The target is a ThiamineS protein from Thermodesulfobacteriota, or possibly one domain of it. The binding site spans a largely nonpolar strand surface, nearby loops and the C-terminal tail, with arginines at its edges. Nothing here is measured: every structure and outcome is a computed prediction.

Target sequence: MRVEVQLYATLRKYGPPDGGPRTVVVAEGERLGRVLEAIGIPADVERVILVNGRPATADSVLQEGDRVVLFPPVAGG

Starting design, a 72-residue minibinder: PSPAEVIRNLPNLFRYNIRKYAGDPRKARRIRNALRLFSEVAREAQEAGESDRTLKMITLIFAMMLERIIAQ

Co-folded model of the target and the binder:
Amino acid sequence: MRVEVQLYATLRKYGPPDGGPRTVVVAEGERLGRVLEAIGIPADVERVILVNGRPATADSVLQEGDRVVLFPPVAGG
Amino acid sequence: PSPAEVIRNLPNLFRYNIRKYAGDPRKARRIRNALRLFSEVAREAQEAGESDRTLKMITLIFAMMLERIIAQ
Repeated sequence: MRVEVQLYATLRKYGPPDGGPRTVVVAEGERLGRVLEAIGIPADVERVILVNGRPATADSVLQEGDRVVLFPPVAGG
Repeated sequence: PSPAEVIRNLPNLFRYNIRKYAGDPRKARRIRNALRLFSEVAREAQEAGESDRTLKMITLIFAMMLERIIAQ
């Protein structure tokens, strides 16, 4: 299945140079964590995750054509 | 206030709190940094054509981040 990943702010460096979405192909019914591994975001990089405008986690199950949005949270101090 | 009202007024809420906490420079700086990040993400998301649902959720998440900073 194909999912789109759009990254914002400092996370754009893990996406295409033009700043657009990255299409990721994974197995049908795959979890979001596998998609994050495929785009190469290190596990220690904090991020807010939305799937189709709803909060999600690495355990969320994805469907064909889902839109994943990633942006950084506000850093601590 | 309703979620829609918070979403519409979020930048002004940040600015109000920056002034309110002027005597606490660390907190005021964290709030200022959060406003800067929200402005960048919101602008990029609007330019990318994100759905209204996504834009509202981004705004709500930053409103929650503001509340967390204030509570610290």

The binder meets the site with its second and third helices and the loop between them. Its Glu44, Ala45, Ala48 and Glu50 surround target Tyr8, while its Val41, Ile58 and Phe62 cover target Phe71. Each mutant is made from, and compared with, the best design so far, and only improvements are carried forward.

Can I order A45L without expecting to lose binding?

Prediction: No, binding likely drops sharply. Ala45, on the binder's second helix, rests against target Tyr8. With leucine there, no reliable bound arrangement emerges, which suggests that the space beside the ring fits a methyl group and little more.

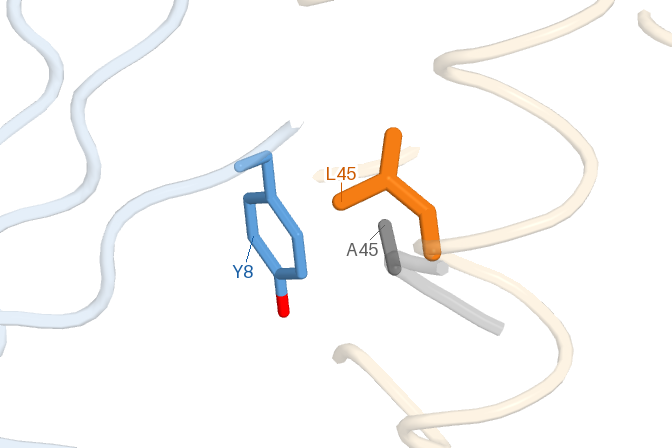
A45L beside target Tyr8, with the old side chain gray, the new one orange and the target blue. Only one of the repeated predictions is pictured each time, with dashes for its possible hydrogen bonds; some don't hold up in repeat predictions, and the text doesn't count them.

Any predicted binding benefit from A34E?

Prediction: No benefit, no harm. On the binder's second helix, glutamate keeps alanine's contact with target Val74 and adds a hydrogen bond to the backbone of target Ala75. Binder Phe62 meanwhile loses touch with Val74, perhaps offsetting the new bond.

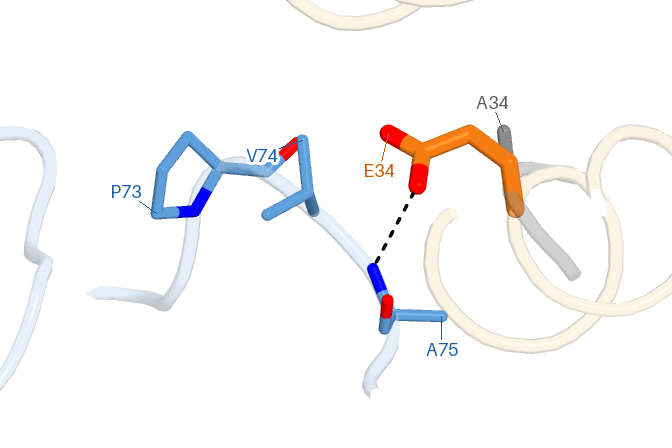
A34E with target Pro73, Val74 and Ala75.

Quick sanity check on A45R: gain, loss, or wash?

Prediction: A large loss. Where alanine sits against target Tyr8, arginine only grazes that ring and target Gln6 and Val69. The binder shifts, pulling its Ala34 and Leu37 off target Val74 and its Glu40 off target Ala9. As with leucine, size is the likely problem.

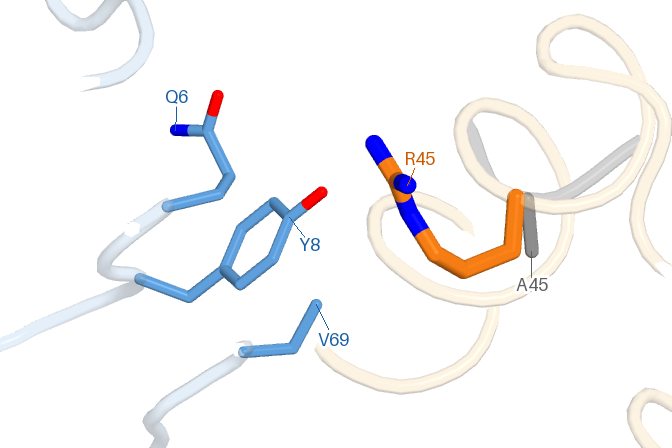
A45R near target Gln6, Tyr8 and Val69, with the old binder overlaid on the new pose.

Can I order V41T and expect to keep binding?

Prediction: Yes, binding should hold steady. Valine and threonine both contact target Phe71 from the binder's second helix. Their similar branched shapes probably let threonine fill the same space despite its hydroxyl group.

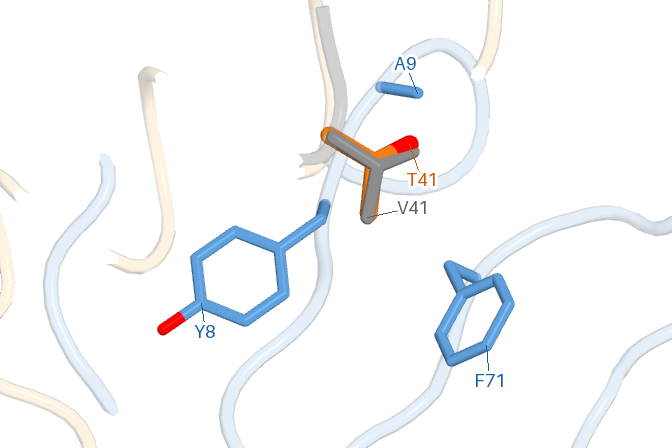
V41T with target Tyr8, Ala9 and Phe71.

Is any binding benefit expected from A45R+E50Q+F62R?

Prediction: None. It's a severe liability, leaving no dependable model of the complex. Glutamine removes the charge that pairs the binder's loop residue Glu50 with target Arg67, and arginine replaces the third-helix ring that covers target Phe71 and Val74. A45R is already very damaging alone, so the cost of the other two is unclear.

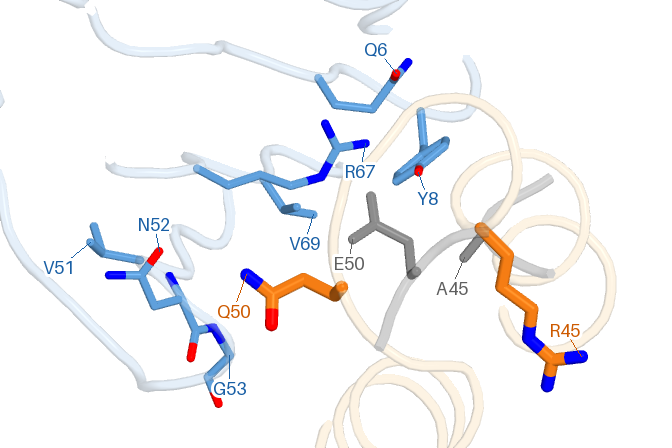
E50Q and A45R overlaid on the earlier pose, with target residues including Tyr8, Arg67 and Val69.

Quick check on E44Y: gain, loss, or wash?

Prediction: Wash. Glu44, on the binder's second helix, touches target Tyr8, forms a salt bridge with target Arg12 and hydrogen-bonds to the backbone of target Ala9. Tyrosine keeps only the Tyr8 contact. Elsewhere, binder Thr54 gains a hydrogen bond to the backbone of target Gly53, and binder Met65 leaves target Pro73. The glutamate's polar contacts appear replaceable.

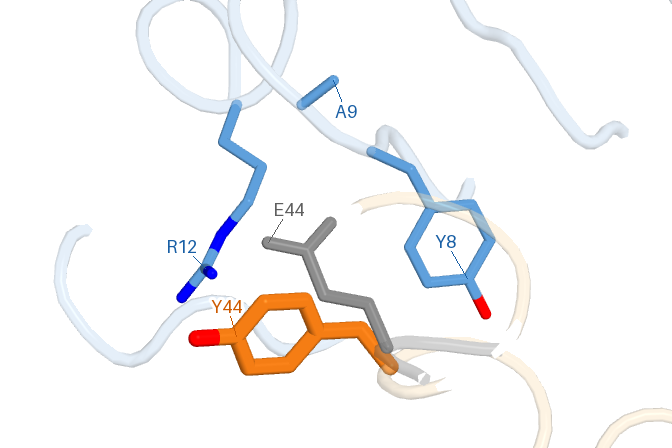
E44Y with target Tyr8, Ala9 and Arg12.

Can I order L37Y with no expected loss of binding?

Prediction: No, binding likely drops. Leu37, on the binder's second helix, lies against target Pro72 and Val74. Tyrosine keeps both, reaches target Ala9 and Ala75, and hydrogen-bonds to the Pro72 backbone, while binder Ala34 loses Val74. These mostly richer contacts do not explain the decline.

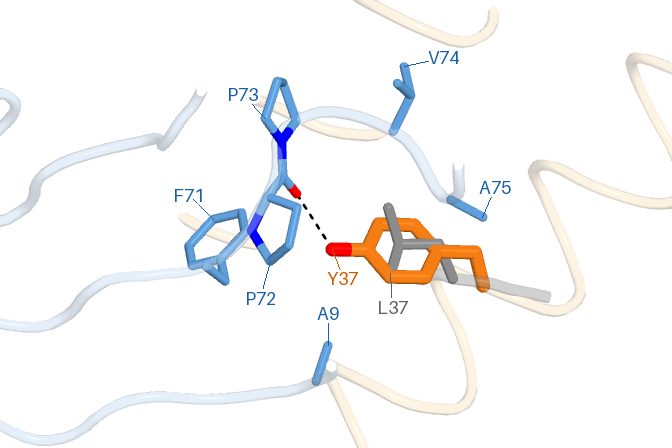
L37Y with target Ala9 and Phe71 through Ala75.

Any predicted binding benefit from E44Q+E50R+I61H?

Prediction: None. It's a major liability. Binder Gln44 keeps glutamate's contacts except the salt bridge, and His61 on the third helix settles against target Leu50 and Phe71, which isoleucine only brushes. Binder Arg50 abandons target Tyr8 and Arg67 for a salt bridge with target Glu4 and contacts with its Gln6 and Pro21, and the binder shifts. Reversing the charge beside Arg67 is a plausible cause, though it is not tested alone.

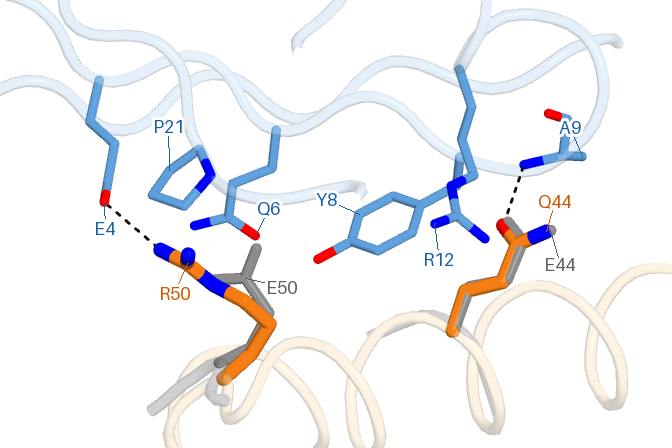
E50R and E44Q with target residues including Glu4, Tyr8 and Arg12, the old binder overlaid on the new pose.

Quick sanity check on E40D+E44N+I58V: gain, loss, or wash?

Prediction: Wash. Binder Asn44 retains only target Tyr8, but Asp40, a helical turn away, stays on target Ala9 and takes over the salt bridge to target Arg12, which may compensate. On the third helix, Val58 touches target Phe71 as isoleucine does. Binder Ala48 loses Tyr8, while binder Thr54 bonds to the backbone of target Gly53.

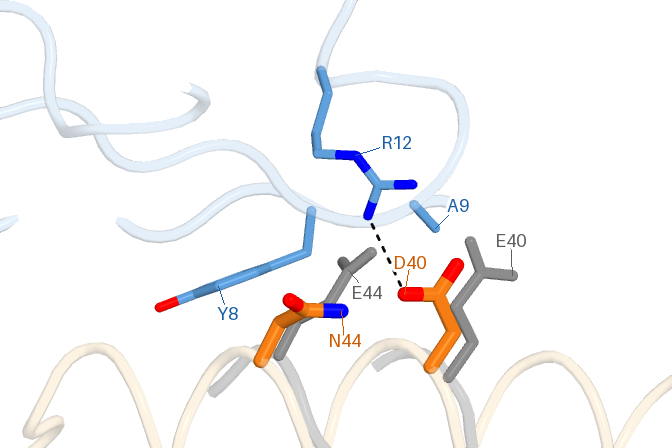
E44N and E40D with target Tyr8, Ala9 and Arg12.

Can I order A28R+M65Q+R68H without expecting to lose binding?

Prediction: Yes, binding should improve. On the binder's third helix, Gln65 keeps methionine's contact with target Val74 but not with target Pro73. Binder positions 28 and 68, on the second and third helices, make no lasting target contact before or after. Binder Thr54 bonds to the backbone of target Gly53, but it also does so in two neutral mutants, so the cause is unclear. All three substitutions are carried forward in the best design so far.

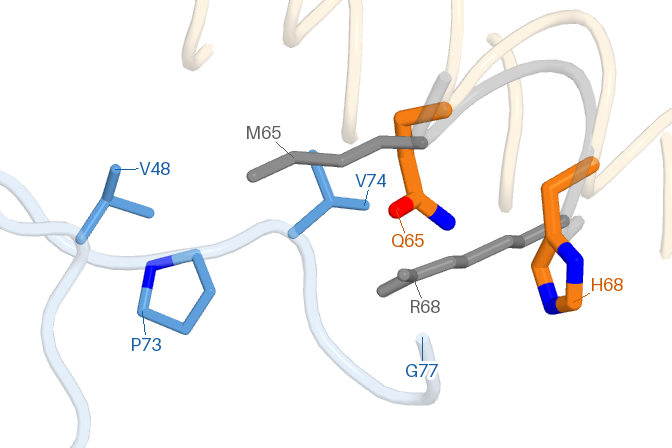
M65Q and R68H with target Val48, Pro73, Val74 and Gly77.

Is any binding benefit expected from P11Q?

Prediction: Yes, a predicted benefit. Position 11 lies in the binder's first helix, where neither residue holds a target contact, and the bond from binder Thr54 to target Gly53 disappears. Proline lacks the backbone hydrogen used in helical bonding, so glutamine may help indirectly by steadying the fold. P11Q joins the best design so far.

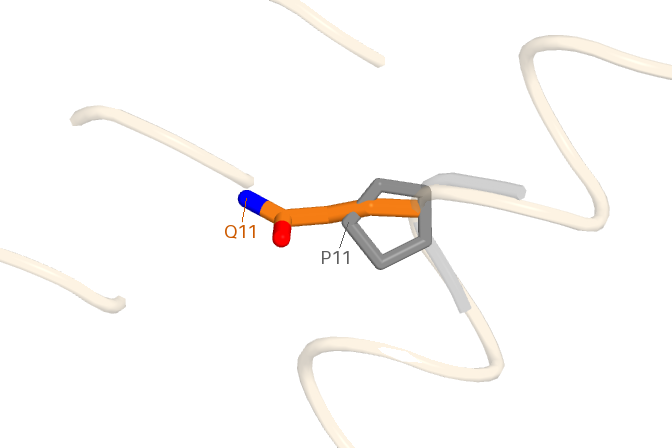
P11Q, with no target residue near enough to show.

Quick check on L37M+E44Q+F62L: gain, loss, or wash?

Prediction: Loss. All three binder positions keep their target partners, although Gln44 cannot form the salt bridge with target Arg12. Binder Ile61 and Gln65 gain contacts, while binder Met57 loses target Gly53. Leucine may cover target Phe71 and Val74 less fully than a ring does, but no single substitution can be blamed.

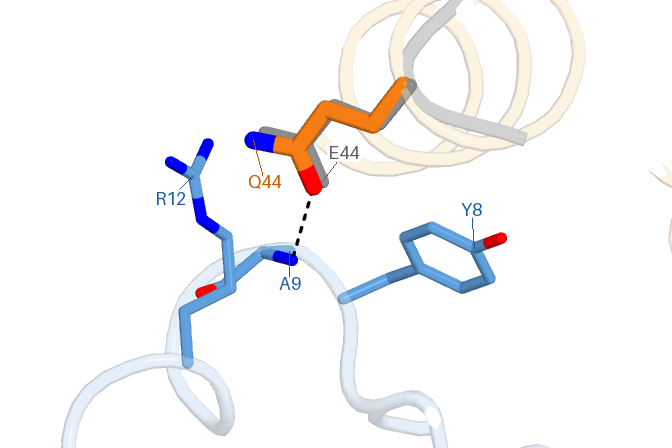
E44Q with target Tyr8, Ala9 and Arg12.

Can I order I58L and expect to keep binding?

Prediction: Yes, binding should hold steady. Leucine meets target Phe71 as isoleucine does. Together with the earlier valine, this suggests that binder position 58 accepts several aliphatic shapes.

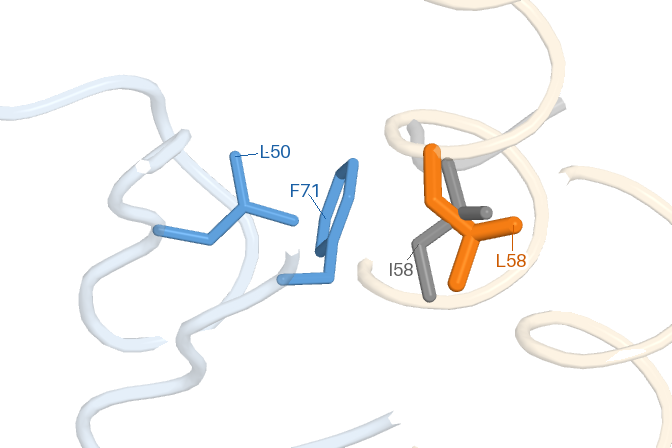
I58L with target Leu50 and Phe71.

Any predicted binding benefit from T54Y+Q65H+Q72N?

Prediction: None. It's a liability. Thr54, on the binder's third helix, only skims target Leu50, Asn52, Gly53 and Val69. Tyrosine presses against these and target Arg67, adding hydrogen bonds to the target backbone. Binder His65 keeps target Val74 and adds target Gly77, while the binder's last residue makes no stable contact either way. The added contacts leave the loss unexplained.

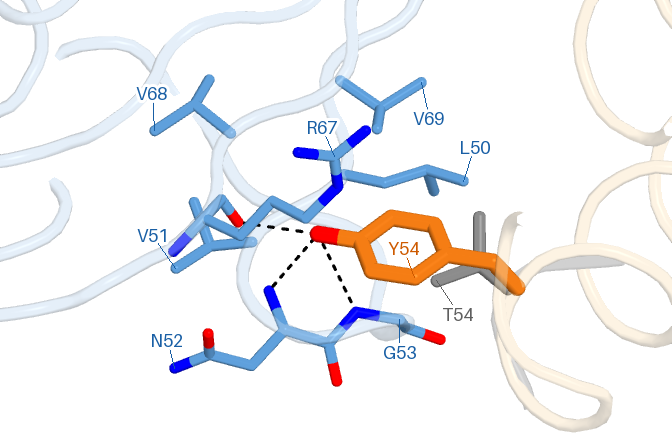
T54Y with target Leu50 through Gly53 and Arg67 through Val69.

Quick sanity check on E50L: gain, loss, or wash?

Prediction: A large loss. From the binder's loop, Glu50 hydrogen-bonds to target Tyr8 and forms a salt bridge with target Arg67. Leucine can do neither, and the binder finds no convincing placement, so this polar pairing probably anchors it.

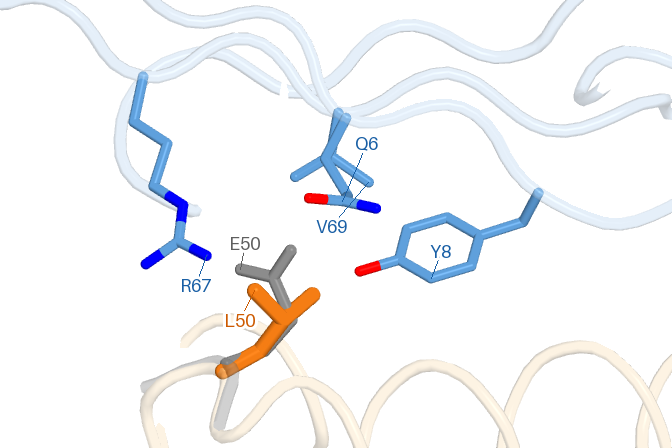
E50L with target Gln6, Tyr8, Arg67 and Val69.

Can I order L37P+V41L+M57E with no expected loss of binding?

Prediction: No, binding likely falls steeply. Binder Pro37 loses leucine's hold on target Pro72 and Val74, and binder Ala34, Glu40 and Glu44 also shed contacts. Binder Leu41 touches target Tyr8 as well as Phe71, and Glu57 keeps methionine's place against target Leu50, Gly53 and Pro55. Proline may distort the second helix, and a charge may suit that nonpolar patch poorly, but their effects cannot be separated.

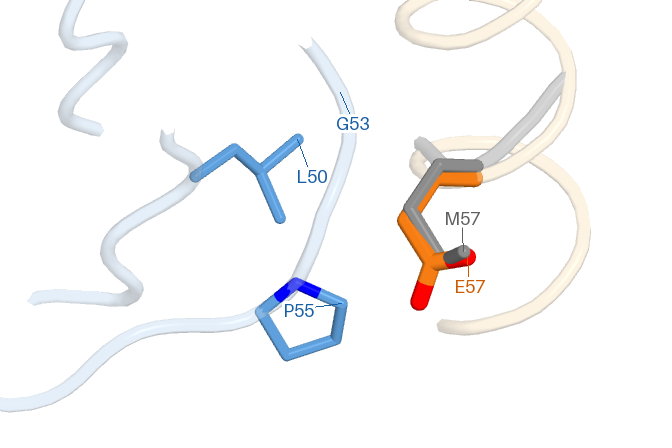
M57E with target Leu50, Gly53 and Pro55.

The best design overall carries P11Q+A28R+M65Q+R68H. It is predicted to bind far better than the starting design, with a confidently modelled interface.

Final sequence: PSPAEVIRNLQNLFRYNIRKYAGDPRKRRRIRNALRLFSEVAREAQEAGESDRTLKMITLIFAMQLEHIIAQ

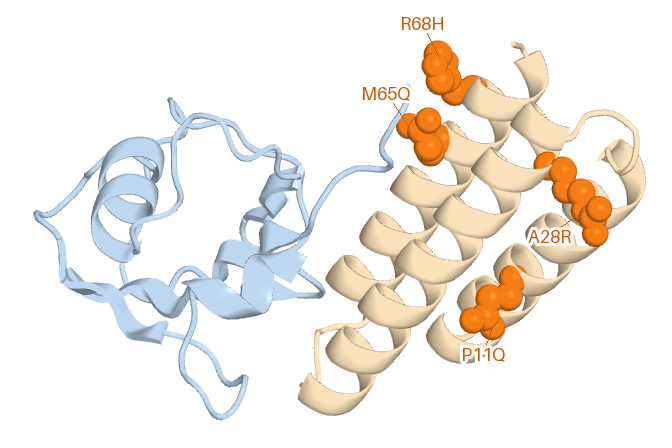
The final complex, with the target pale blue, the binder pale orange and the side chains changed from the start as orange spheres.

The predictions favor a binder that fits closely around target Tyr8, with a small residue at binder position 45 and a glutamate at 50 to pair with both Tyr8 and target Arg67. They also favor keeping nonpolar cover: binder Leu37 on target Pro72 and Val74, Met57 on target Leu50 and Pro55, and Phe62 on target Phe71 and Val74, though the evidence for the last two comes only from combined substitutions. Binder positions 41 and 58 accept similarly sized side chains against Phe71, and 34, 40 and 44 show some tolerance.

The predicted gains come from replacing the first-helix proline and from Gln65 together with Arg28 and His68, mostly away from direct contact. The predictions argue against bulk at binder position 45, loss of the acid at 50, tyrosine or probably proline at 37, and choosing a side chain simply because it touches more of the target.